Changing a nanobody against a DUF982 protein

The target was a DUF982 domain-containing protein from Paracoccaceae, possibly one domain of a longer chain. Its binding site lay mostly on helices, where hydrophobic side chains sat among polar and charged ones. All structures and binding outcomes described here were computed, and none was measured.

Target sequence: MWSQPVVFVHEKRGLQSIKSSFEALQILDSWWTKVDGAAYKNAIIVCVSAMQGERTHEDARAAFISALIEGDIDLAPVEKS

Starting nanobody: EVQLVESGGGLVQAGGSLRLFCAASGFQISRTMIAWLRQAPGKRREWVALIRRRSSPFYADSVKDRFTISRDNAKNTVSLQMNSLKPEDTAIYFCARFGAFEFDLWGQGTQVTVSS

Folding the sequences together gives this model.
């Protein structure tokens, strides 16, 4: 569980908001297109390691943000309810 | 009952091959991500291979090009083909299912011993 969600914009799926390393892995598994990138590969490693207890989930959050930037996916501000 | 059961471990000479199996009960393996992890004596448990639902498998650098993970949805199993085995591959190998916040289901493990 991340302390803050990550919010980003997908061209076809619209606004997405996730708050866990598992949700990040599902995104990286399902519709990611730039699969040869260093940040993409690192995000998978850190998310798996966080779920194993070897890295913090906040490390995984930061790795996922880097993968979004590498993939040219627009980040959005965290929404307030 | 929901469970994972590993099999196929044993003793093998360096350079040899071994195939591990992970049989799932109580859920469909096609709808989940499954990892193989290993733990050598005195070391932390480390992941070695990930079978993903839609994308190609992903491997740790230490086993890349030597290990192949695959899935048989009809038999509800995941397998790990291990080639070019080295003494440093000696470990207890586990399969585990990804849960929402952690690995939430583990097998009992199967011992792989690679002699020099």

Residues are numbered sequentially along each chain, not by an antibody scheme. At the start, the binder's M33 in CDR1 and F98 in CDR3 shared a hydrophobic patch around target F22 and L25. CDR2 gathered around target D29, while framework residue W47 lay against target I45 and V48. Each mutant was made from the best design so far, called the template, and compared with it. All changes were in the binder.

Following L50N+R54S, the nanobody was predicted to bind more weakly. In CDR2, L50 had grazed target I44 and V48, while R54 had rested on target S30 and hydrogen-bonded through its backbone to target D29. The mutant could not be placed reliably, so its contacts offered no explanation, and the template stayed.

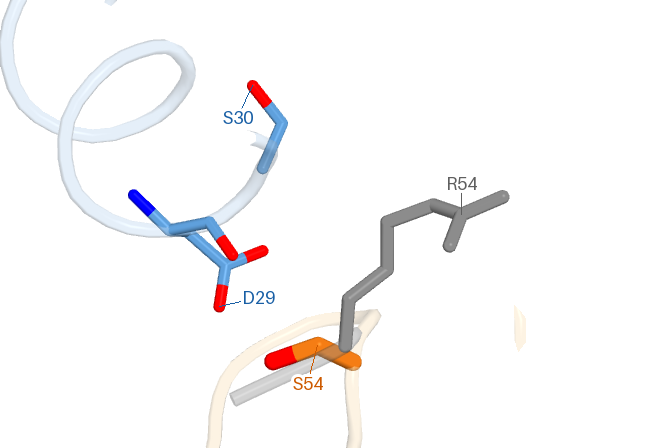
R54S overlaid on the template's pose, with the old side chain gray, the new one orange, and target D29 and S30 blue. Each close-up shows one of several predicted models, with close polar atoms joined by dashes; the text counts only contacts that most of the models share.

Between the template and M33F+S56R, the better predicted binder was the mutant. F33 kept methionine's contacts with target F22, L25 and D29 and added Q26, whereas CDR2 position 56 had no stable contact before or after. The broader ring plausibly covered this helix better, although the changes were not tested apart. Despite lost packing elsewhere, on target E54 and S20, both were carried forward.

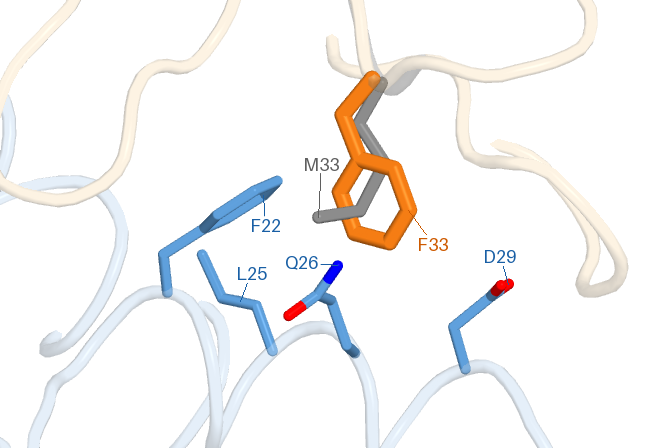
M33F beside target F22, L25, Q26 and D29.

Consider F98Y+F101V. It greatly hurt predicted binding and left no dependable model of the complex. F98 had nestled among target F22, L25, V48 and M51, and F101, also in CDR3, had lain on target M1. Tyrosine may have brought a hydroxyl into oily surroundings, while valine offered less reach.

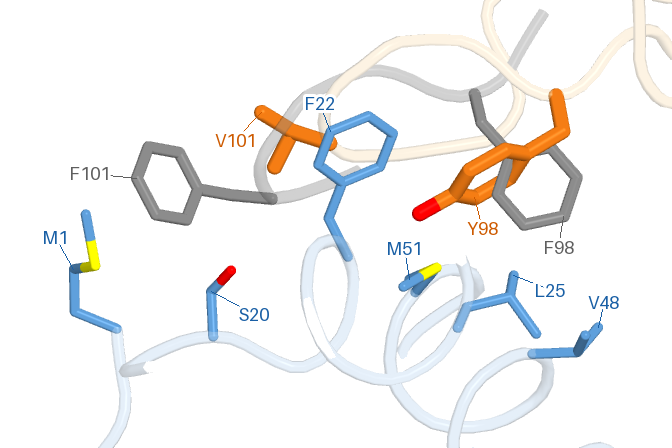
F98Y+F101V with target M1, F22, L25, V48 and M51.

After R54Y+S55N, modelled binding was far weaker. Both original residues had hydrogen-bonded to target D29, with S55 engaging its backbone as well as its side chain. Bulkier or differently shaped residues may have disturbed this close fit, but the mutant's position was too uncertain to tell.

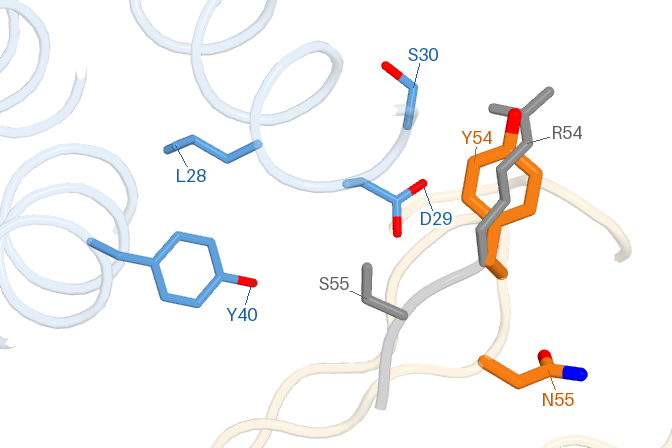
R54Y+S55N overlaid on the template's pose near target L28, D29, S30 and Y40.

Of the template and R52Y+R54N, the template was predicted to bind far better. R52 in CDR2 had leaned on target D29 and hydrogen-bonded to target Y40, and R54 had also held D29. No credible pose emerged for the mutant. A rigid ring perhaps fitted poorly where flexible R52 had been.

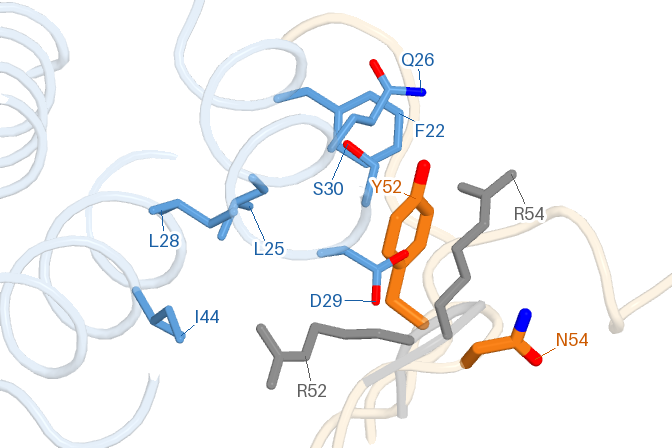
R52Y+R54N overlaid on the template's pose near target L25, D29, S30 and I44.

Take G99I+F103W, both in CDR3. It sharply reduced expected binding, and the new contacts could not be established. G99 had only skimmed target F22 and M51, while F103 had sat against target M51 and Q52. Both replacements added bulk, which may have crowded the loop.

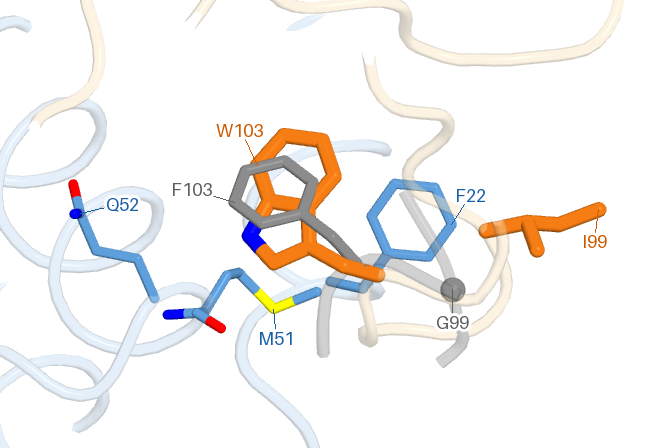
G99I+F103W overlaid on the template's pose near target F22, M51 and Q52.

Following R53P+F101W, the nanobody was predicted to bind far more strongly. W101 kept the contact with target M1 and reached S20, although a backbone hydrogen bond to target H57 disappeared. P53, like the arginine before it, only brushed target D29. Binder F58 shifted from target I45 to Y40, and binder R56 approached the like-charged target K41. A larger ring in CDR3, a stiffer CDR2, or both could explain the gain. This mutant became the template.

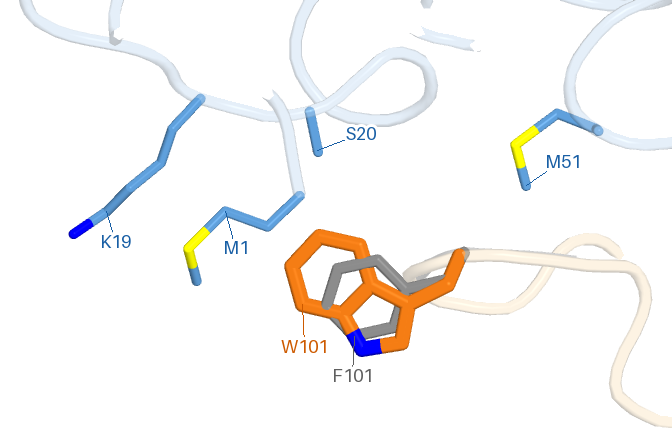
F101W with target M1, K19, S20 and M51.

Between the template and F33R+G99N, the template was by far the better modelled binder. F33 had covered target F22, L25, Q26 and D29, with G99 at the edge of the same patch. The mutant found no convincing placement. Arginine might seem a partner for target D29, but it probably also put charge against hydrophobic side chains.

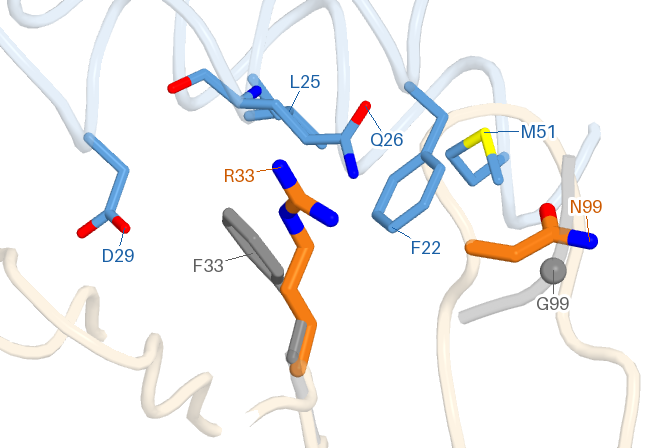
F33R+G99N overlaid on the template's pose near target F22, L25, Q26, D29 and M51.

Consider S55A+F58Y+F98S+F103L. It hurt predicted binding severely, leaving the pose unresolved. Alanine removed the hydroxyl that S55 had offered target D29, and serine removed the ring that F98 had set against the hydrophobic patch. F58 had contacted target Y40, K41 and I44, and F103 target M51 and Q52. With so much altered, no single change could be blamed.

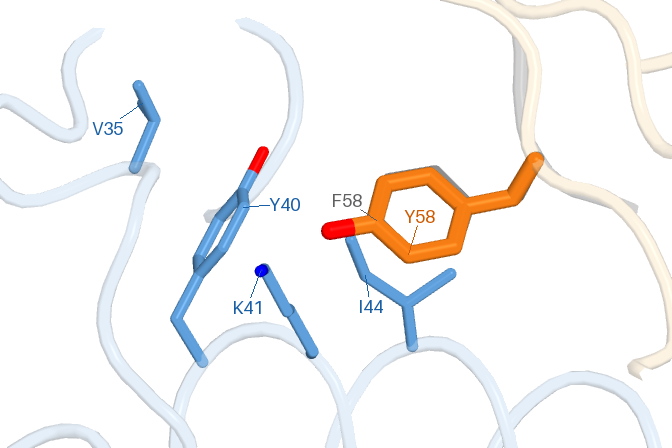
F58Y with target V35, Y40, K41 and I44.

With F98G+W101T, computed binding was weaker. G98 made only glancing contact with target F22 and M51 and no longer reached L25 or V48. T101 traded tryptophan's packing on target M1 and S20 for faint touches on M1, M51 and H57. Shrinking both side chains likely left hydrophobic surface uncovered.

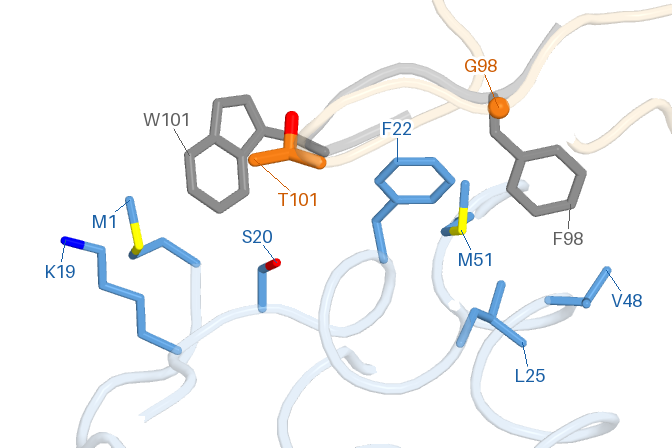
F98G+W101T with target M1, S20, F22, L25, V48 and M51.

Of the template and R52L+R54S, the stronger predicted binder was the template. L52 stayed against target D29 and exchanged the hydrogen bond to Y40 for packing on I44. S54 hydrogen-bonded to target D29, and binder R56 reached target V35. However, binder S55 lost its hydrogen bonds to D29, which may have outweighed those gains.

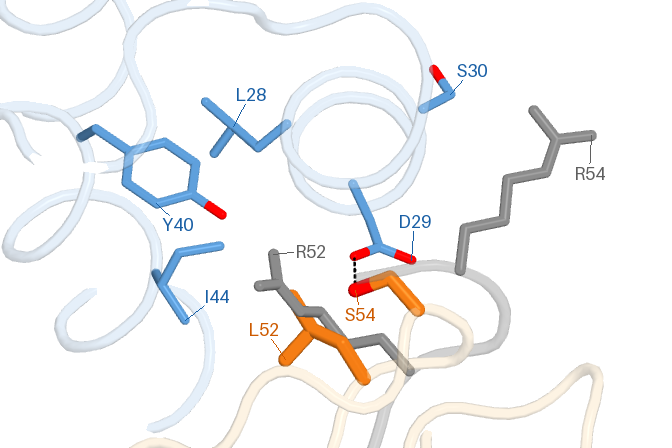
R52L+R54S with target D29, S30, Y40 and I44.

Take P53H+F103L. It greatly weakened modelled binding. H53 gained a backbone hydrogen bond to target D29, and L103 still met target M51 and Q52, adding a backbone bond to M51. Other contacts formed too, while binder W47 and S55 lost hydrogen bonds to target Q52 and D29, respectively. These mixed shifts did not readily explain so large a drop.

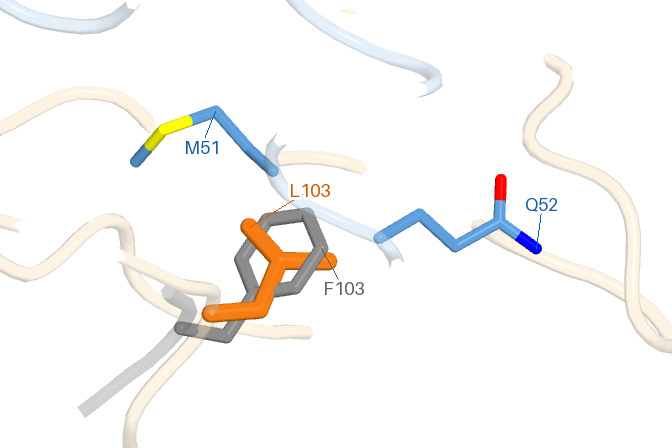
F103L beside target M51 and Q52.

Following L50F+G99A, the nanobody was expected to bind far more weakly, and it had no trustworthy pose. L50 had lightly touched target I44 and V48, as G99 had target F22 and M51. Light contact need not mean spare room, and even alanine can restrict a backbone shape that glycine allows.

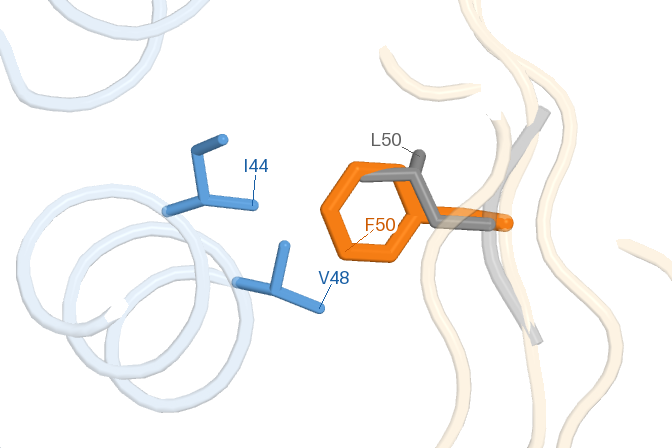
L50F overlaid on the template's pose near target I44 and V48.

Between the template and F58H+F98S, predictions strongly favored the template. One phenylalanine had rested on target Y40, K41 and I44, the other on target F22, L25, V48 and M51. Making both smaller and more polar presumably weakened two separate patches, though the mutant's contacts remained uncertain.

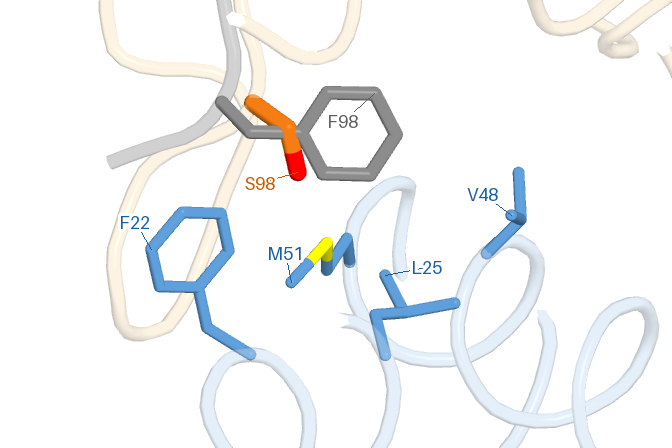
F98S with target F22, L25, V48 and M51.

Consider F98L+A100P. It helped predicted binding. L98 retained target F22 and M51 but gave up L25 and V48. P100 skimmed target F22 and M51 much as alanine had, and binder W101 lost its packing on target S20. The contacts alone did not explain the improvement. Leucine may have preserved enough hydrophobic cover while proline steadied CDR3. Both changes entered the template.

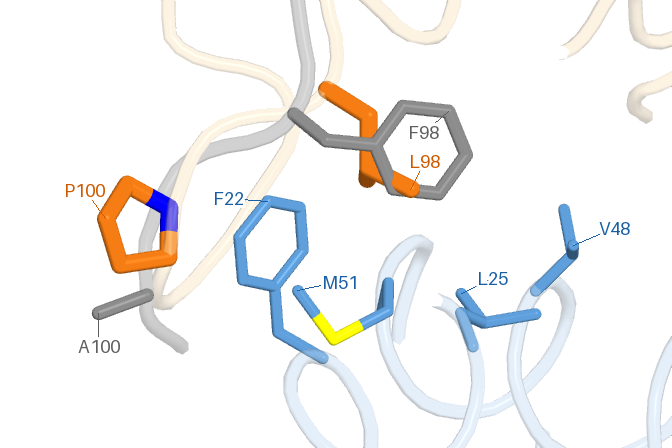
F98L+A100P with target F22, L25, V48 and M51.

After P53R+R54N, computed binding was far weaker, with no reliable placement. P53 had made little contact, while R54 had packed against target D29 and bonded to it through the backbone. Restoring arginine at 53 may have relaxed a useful bend in CDR2, although that change was not isolated.

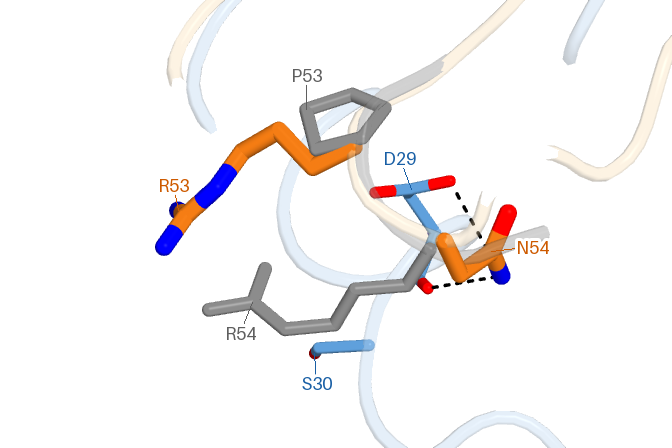
P53R+R54N beside target D29 and S30.

Of the template and Q28L+R52L+R54N+S55G, the better predicted binder was the mutant. N54 hydrogen-bonded to both the side chain and backbone of target D29, as S55 had, while G55 made no lasting contact. L52 gave up bonds to target L28 and Y40 and lay against D29 and I44. Binder position 28 in CDR1 still had no steady partner. Binder L50 and P53 settled against target V48 and D29, respectively, and binder R56 left target K41 and packed against V35. R52L and R54N had each appeared in weaker mutants, suggesting that their effects depended on the accompanying changes. Glycine perhaps let N54 take over serine's role. All four changes were kept.

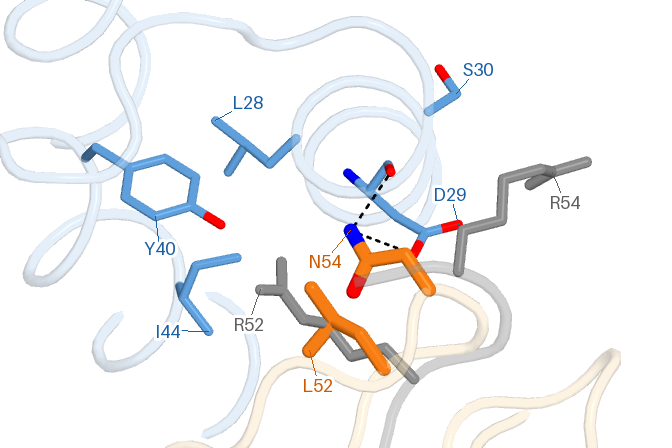
R52L+R54N with target L28, D29, S30, Y40 and I44.

Take L50Y+G99P. It badly hurt predicted binding and gave no clear pose. L50 had by now been resting on target V48, where tyrosine may have been too large. Proline may also have distorted CDR3 where G99 had passed close to target F22 and M51.

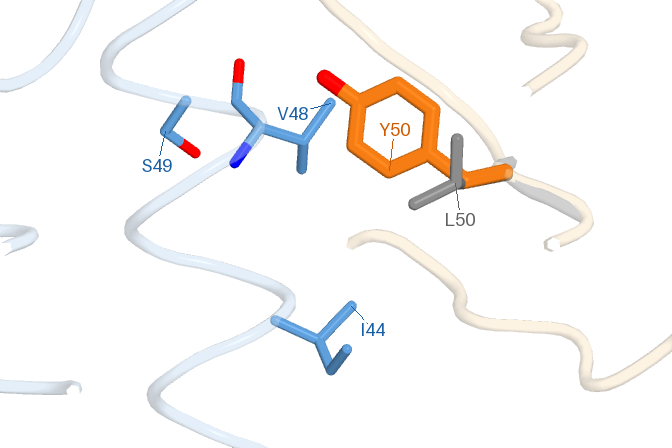
L50Y overlaid on the template's pose near target I44, V48 and S49.

The best design overall carried Q28L+M33F+R52L+R53P+R54N+S55G+S56R+F98L+A100P+F101W. It had a confidently modelled interface and was predicted to bind far better than the starting nanobody.

Final sequence: EVQLVESGGGLVQAGGSLRLFCAASGFLISRTFIAWLRQAPGKRREWVALILPNGRPFYADSVKDRFTISRDNAKNTVSLQMNSLKPEDTAIYFCARLGPWEFDLWGQGTQVTVSS

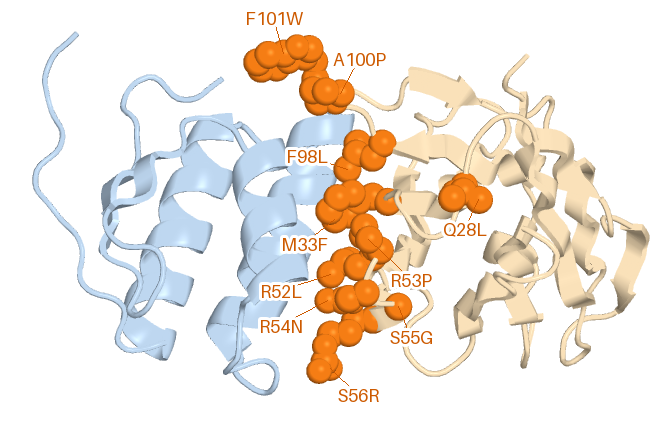
The whole final complex, with the target pale blue, the binder pale orange, and side chains that differ from the start as orange spheres.

Against this target, the predictions favored hydrophobic cover around target F22, L25 and M51, supplied by phenylalanine at binder position 33 and leucine at 98, with tryptophan at 101 reaching target M1. Target D29 appeared to want close hydrogen bonding more than a cluster of positive charges, and the best CDR2 provided it through N54, flanked by L52, P53 and G55. Binder F58 covered target Y40, K41 and I44, binder W47 lay along target I45, V48 and Q52, and binder F103 also met Q52. Prolines at binder positions 53 and 100 each accompanied a gain.

The predictions disfavored mutants that put charge at binder position 33, a tiny or hydroxyl-bearing residue at 98, or a small one at 101, as well as every tested mutant that replaced L50, P53, F58, G99 or F103. Because the changes always came in groups, these preferences are best supported in the combinations tried.